Side-chain changes in a nanobody against a DUF4412 protein

The target is a DUF4412 domain-containing protein from Armatimonadota.

Target sequence: MRHFGALVAVFAATVALAGQSTFKFERKYVEGEKEAFKLTLSMESNFGSIDILMNQNAVVKKVYENGDADLETIISGMKVAMNGQEMPTPAQDVTMITKVSKSGAILSAGGMSGGSGMGMNLGFMRFATAGMDKPLTVGQTYDIDYKDPANPKQSVKGTVKLESITEGKAKLLSKLALVTTEGQPPMDVNMTTFVEVSSSKLIKLEGTASNVPGMEQLGTSTVQFAMAAAKS

Starting nanobody, numbered sequentially along the chain: EVQLVESGGGLVQPGRSLTLSCAASGFSISLDSMGWYRQAPGKQRELVAAIYDEDTYYIDSVRGRFTISRDNAKNSIYLQMNSLRPEDTALYYCARIDPSPSSASVTFYWGQGTQVTVSS

Folding the sequences together gives this model.
Amino acid sequence: MRHFGALVAVFAATVALAGQSTFKFERKYVEGEKEAFKLTLSMESNFGSIDILMNQNAVVKKVYENGDADLETIISGMKVAMNGQEMPTPAQDVTMITKVSKSGAILSAGGMSGGSGMGMNLGFMRFATAGMDKPLTVGQTYDIDYKDPANPKQSVKGTVKLESITEGKAKLLSKLALVTTEGQPPMDVNMTTFVEVSSSKLIKLEGTASNVPGMEQLGTSTVQFAMAAAKS
Amino acid sequence: EVQLVESGGGLVQPGRSLTLSCAASGFSISLDSMGWYRQAPGKQRELVAAIYDEDTYYIDSVRGRFTISRDNAKNSIYLQMNSLRPEDTALYYCARIDPSPSSASVTFYWGQGTQVTVSS
């Protein structure tokens, strides 16, 4: 009798997960809520391989009446390796304040400078569903045409596809052209993102960025990247 | 303008010593990670030694033979190379490594390099 009930529960759970066909991105922020992420970048340069690892720890500082939130993100623990050799780096933490919508749009990005490199743009990409205030259907591709309200010379154009929903995880495929620096050609991003269906929390993302500005000394403009939720 | 100027390279016999110097201008070395890199013919550039604050790092092949140091008053770093081997033959570069967590990037500033040749 005890083992019969366990088999039924397993079967029912499997069937329920296979039936999911839509996903609406909606974050329900709670003041004091914490999220931790590990960011990894990899590139091939004139000097060999370069790998960068960083921690990002976000705290919800304020939730507005409309469900928008202020996030305080501390970027820390940056490690740099060249040809697999880790080197000492300054332990200089950076704090950024970002206002975000419950639909994943970045509404303002205090402390995110317009400097060269990928940091600000990679942080932006975890909210790449910006402006999609509707349920997404598995198998469908949606257009993205978004201008950053905090930095109107920055824009994102491209597509996102809801590829699948499996075990409560939505898999999104993104092909984006990002204008991140005035006067530069767009940065091209191909990215896979996994989000919890129930909470819209980021599980992980990974991808490749091309035409990345500010990498001339390295002899490359291509970066492989990944970001994953971690224990805070 | 950031500049790094290496000196002290040369031709030496195995087992001998050299001291490399790197004079920095346009920034204070006391606030940054600084290093010595080398590139042997046909090889990738590799880190040899690095210094930030009181912390030092060496690759295994040079540990106990090479010593990185700095002089903040002269805004300079040094590499004392003892017991030199033919495998240490390379173009040696001084580097400033300027990581930028907010942009998730790293900027490398390199000198022109100084040649070290170890042969009989």

All structures and effects on binding described here are inferred by computation, and none has been measured.

The first candidate makes the changes Y57D + P101W to the parent sequence, meaning the best design so far. The binder's Y57, in CDR2, rests on target P88, while P101, in CDR3, sits against target I75, M78 and V94. The candidate ranks lower, and its position on the target is uncertain. Putting a charge beside proline or crowding a hydrophobic patch with tryptophan could each be responsible.

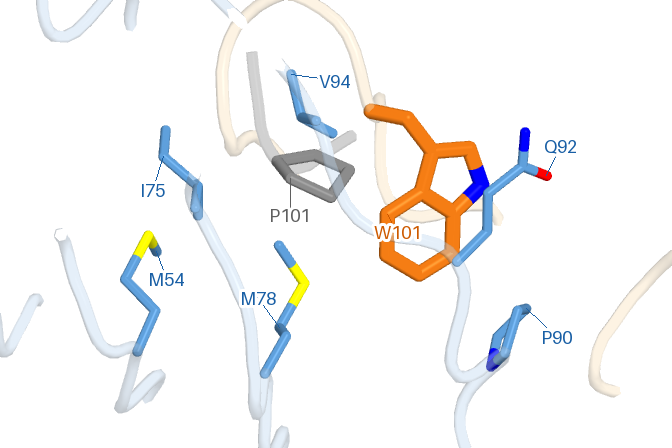
P101W near target M54, I75, M78 and V94, with the old side chain gray, the new one orange and target residues blue. Only one of the repeated predictions is pictured each time, with dashes for its possible hydrogen bonds; the description keeps to bonds found in a majority of the models.

P99A changes a CDR3 proline that lies against target M78 and P90. Predicted affinity stays about level, and the parent sequence is retained. Alanine keeps the M78 contact and gives up P90, which suggests that neither the proline ring nor its contact with P90 is essential.

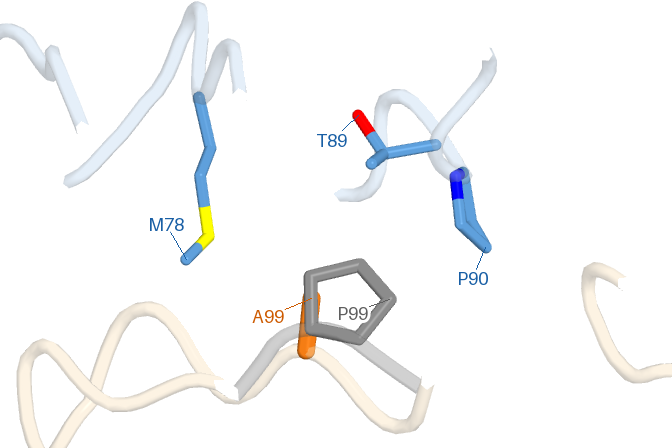
P99A beside target M78, T89 and P90.

Next comes Y52L + T107V. Y52 in CDR2 leans on target P90, and T107 in CDR3 only grazes target Q217. Predicted affinity falls sharply, with no reliable model of the complex. Aromatic rings stack well against proline, so losing the tyrosine is a plausible cause, though the loss of threonine's hydroxyl may also matter.

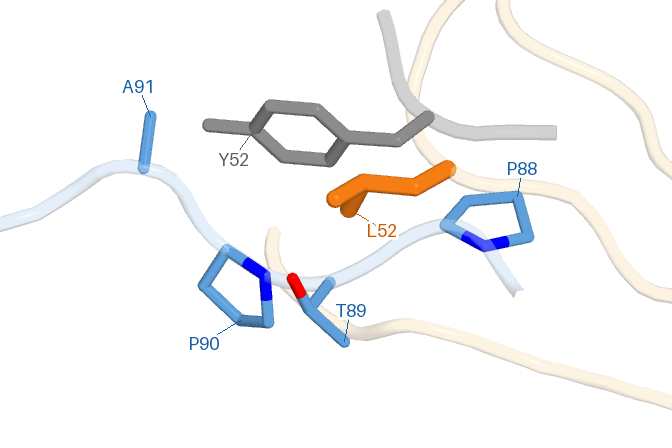
Y52L beside target P88, T89, P90 and A91.

I97M + T107L alters both ends of CDR3, where I97 meets target M87 and T107 brushes target Q217. This candidate ranks far lower and cannot be placed with confidence. Both changes remove a side chain branched close to the backbone, a shape that favors extended strands, so the base of the loop may be less well supported.

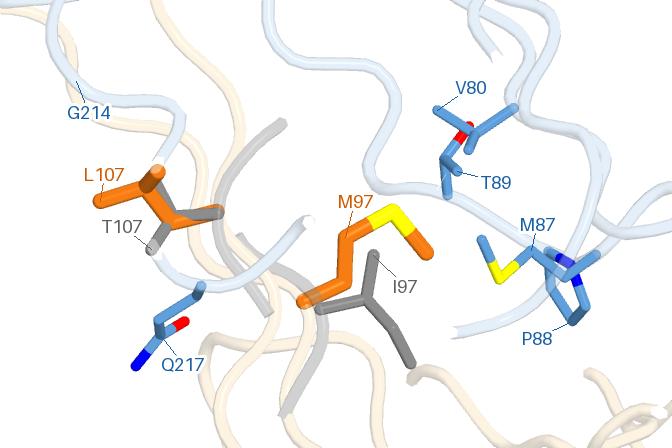
I97M + T107L, overlaid on the parent's pose, with target V80, M87, P88 and Q217.

In T107Q + F108K, the lightly engaged T107 changes along with its CDR3 neighbor F108, whose ring nestles among target I50, M82 and M87. The result is a large fall in predicted affinity, leaving the new contacts unclear. Lysine would bring a charge into oily surroundings, a likely penalty, although its effect cannot be separated from the glutamine's.

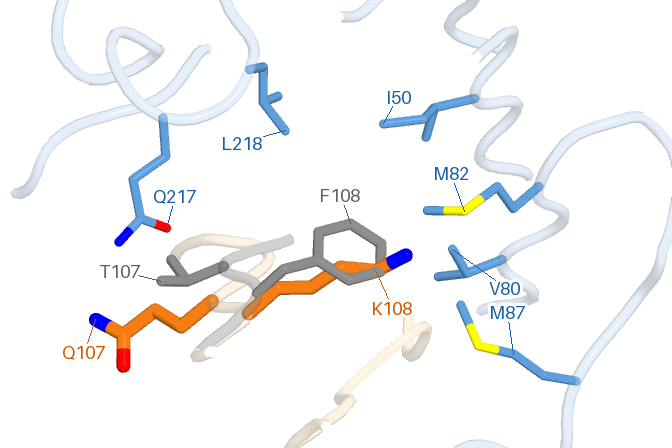
T107Q + F108K, overlaid on the parent's pose, with target I50, M82, M87 and Q217.

S33F + F108Y pairs a different change to that ring with one in CDR1, where S33 hydrogen-bonds to the backbone of target P88. It ranks far below the parent sequence, and no dependable binding arrangement emerges. Phenylalanine cannot make serine's side-chain hydrogen bond and needs much more room, while tyrosine adds a hydroxyl to a nonpolar site. Either could account for the drop.

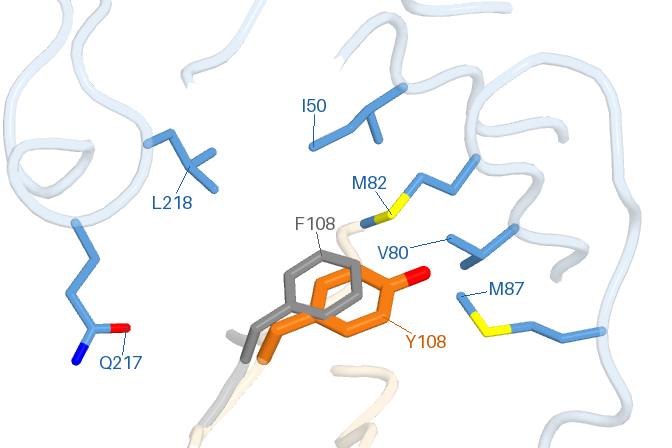
F108Y, overlaid on the parent's pose, among target I50, V80, M82 and M87.

P99W + F108S replaces the binder proline next to target M78 and P90, and the phenylalanine facing target I50, M82 and M87. Predicted affinity falls, and the pose is uncertain. Serine would probably leave the ring's space unfilled, and a site that accepts alanine at position 99 need not have room for tryptophan.

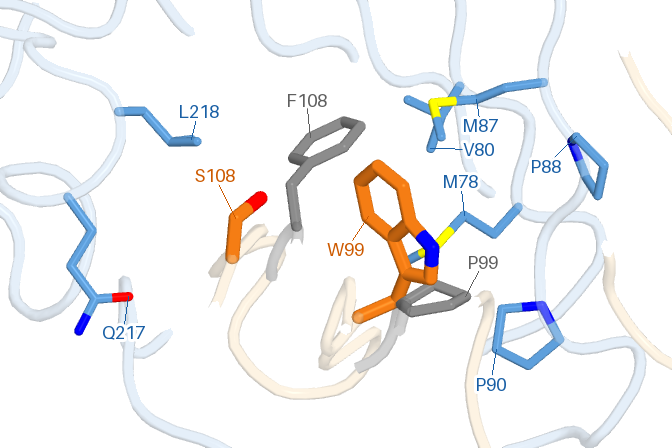
P99W + F108S with target M78, V80, M87, P90 and L218.

S102E changes a CDR3 serine that just reaches target I75 and V94. The rank is essentially unchanged, so the change is not kept. Glutamate skims the same residues, along with target M96, G111 and M112, without settling against any. The position seems exposed enough to carry a charge but offers little in return.

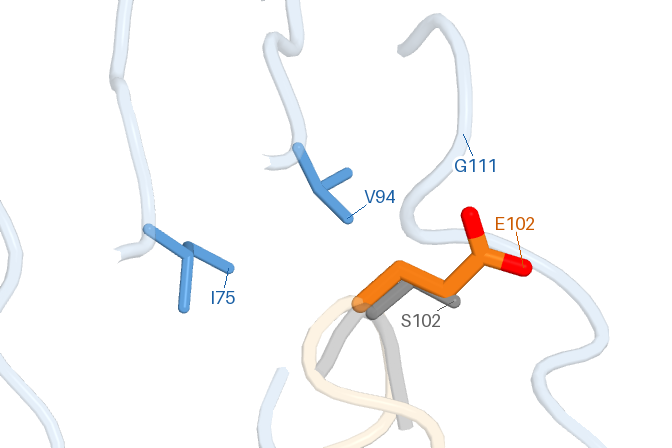
S102E near target I75, V94 and G111.

I97K acts alone on the CDR3 isoleucine that contacts target M87. Predicted affinity falls steeply, and the nanobody has no well-defined placement. Here the loss belongs to a single change. The likely reason is the cost of burying a charged amine beside methionine, perhaps with poorer support for the loop.

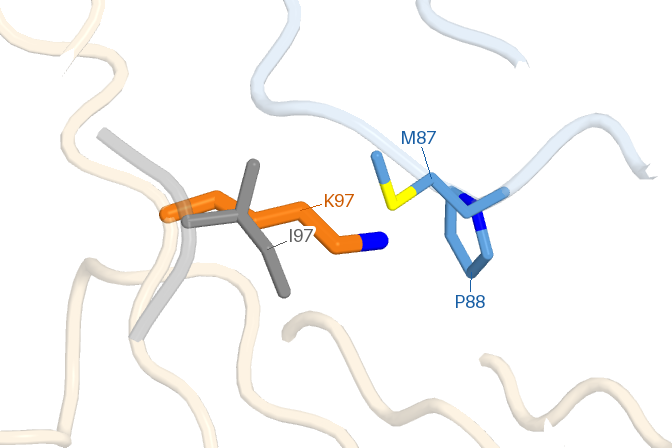
I97K, overlaid on the parent's pose, beside target M87 and P88.

S33T adds a methyl group to the CDR1 serine that bonds to the backbone of target P88. The candidate ranks higher and becomes the parent sequence. Threonine preserves the hydrogen bond. Elsewhere, binder Y37 gains contact with target F47 and binder P101 with target Q92, while binder A104 leaves target M54. The branched side chain may hold the hydroxyl more steadily while filling a little more space.

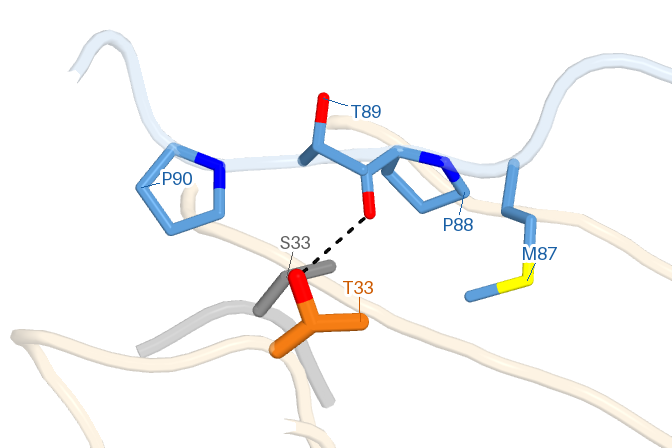
S33T beside target M87, P88, T89 and P90.

With T33 in place, Y58F + S103G changes residues at the fringe of the interface: Y58 in CDR2 grazes target Q85, and S103 in CDR3 lightly touches target G119 and M120. The pair ranks far lower, without a trustworthy pose. Such faint contacts do not explain so large a loss. Glycine might loosen the loop, or either lost hydroxyl might help the binder hold its shape.

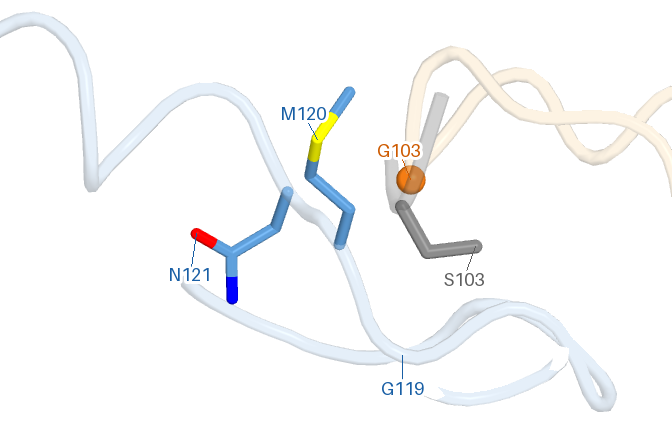
S103G near target G119, M120 and N121.

P99N + S102W returns to CDR3, where P99 now rests on target M78 and S102 on target V94. Predicted affinity falls a long way, and the new contacts cannot be assigned. Each position has tolerated a different substitution, so the trouble may lie in these particular side chains: a polar amide against methionine, or a bulky ring at the loop's tip.

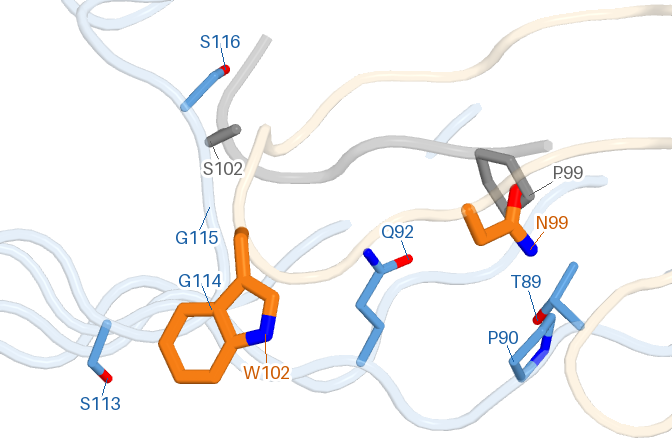
P99N + S102W, overlaid on the parent's pose, with target T89, P90, Q92 and S113 to S116.

D32Y + Y57L changes a CDR1 aspartate that has no consistent target contact and the CDR2 tyrosine lying across target Q85 and P88. Predicted affinity rises greatly, and both changes enter the parent sequence. Y32 only brushes target P90, while L57 keeps Q85 and P88 and adds M87. The binder's framework Q44 gains a hydrogen bond to the backbone of target S45, and its A50 and P99 reach target M87 and V80, respectively. Binder Y37 loses target F47, and binder I97 loses target M87. Leucine may fit this largely nonpolar loop better, or replacing the aspartate may help the binder reseat, but neither change can be credited alone.

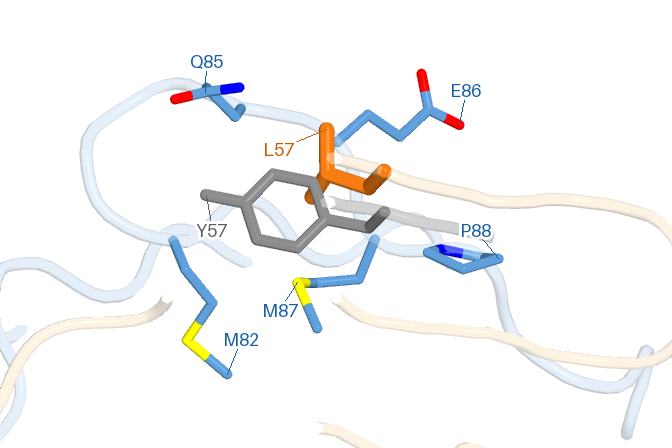
Y57L beside target M82, Q85, M87 and P88.

L57M + A104G replaces that leucine, in contact with target Q85, M87 and P88, and a CDR3 alanine that now sits on target L41. The candidate ranks higher, and both changes are kept. M57 retains only Q85, while G104 lies loosely near target L41, M43, I52, M54 and N121. Among other binder residues, L47 shifts from target M87 to M82, A50 loses M87, I97 regains it, and D55 meets target P88. Since the changed residues themselves pack less, the benefit may come from flexibility that lets their neighbors settle.

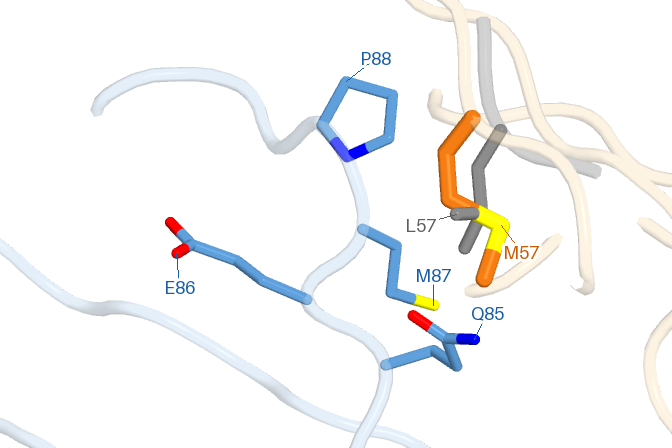
L57M beside target Q85, E86, M87 and P88.

That candidate is the best overall. It carries D32Y + S33T + Y57M + A104G relative to the start, ranks far higher than the starting nanobody, and has a confidently predicted interface.

Final sequence: EVQLVESGGGLVQPGRSLTLSCAASGFSISLYTMGWYRQAPGKQRELVAAIYDEDTMYIDSVRGRFTISRDNAKNSIYLQMNSLRPEDTALYYCARIDPSPSSGSVTFYWGQGTQVTVSS

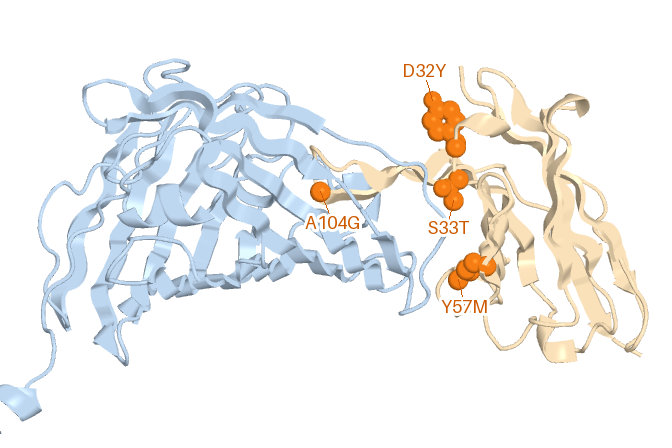
The final complex, with the target pale blue, the binder pale orange and side chains that differ from the start as orange spheres.

The predictions favor a binder that covers this target's methionine-rich surface with well-fitted nonpolar side chains. In CDR3, I97 meets target M87, P99 and P101 cover the region around target M78, and V106 and F108 flank target M82. F108 also joins framework Q44, R45 and W110 around target F47. Position 99 accepts alanine as well as proline, and backbone hydrogen bonds tie the loop to target Q92, N121 and Q217.

Along the target loop from Q85 to P90, the favored binder has threonine at 33 for a backbone hydrogen bond and an aromatic ring at 52 against the prolines. Leucine or methionine does well at 57, with the evidence coming from pairs that also introduce Y32 or G104.

The clearest thing to avoid is lysine at binder position 97. Paired changes also argue, less directly, against replacing Y52, T107 or F108, against large rings at 33, 99, 101 or 102, and against aspartate at 57 or asparagine at 99. Even lightly engaged residues deserve care, as the predicted cost of Y58F + S103G shows.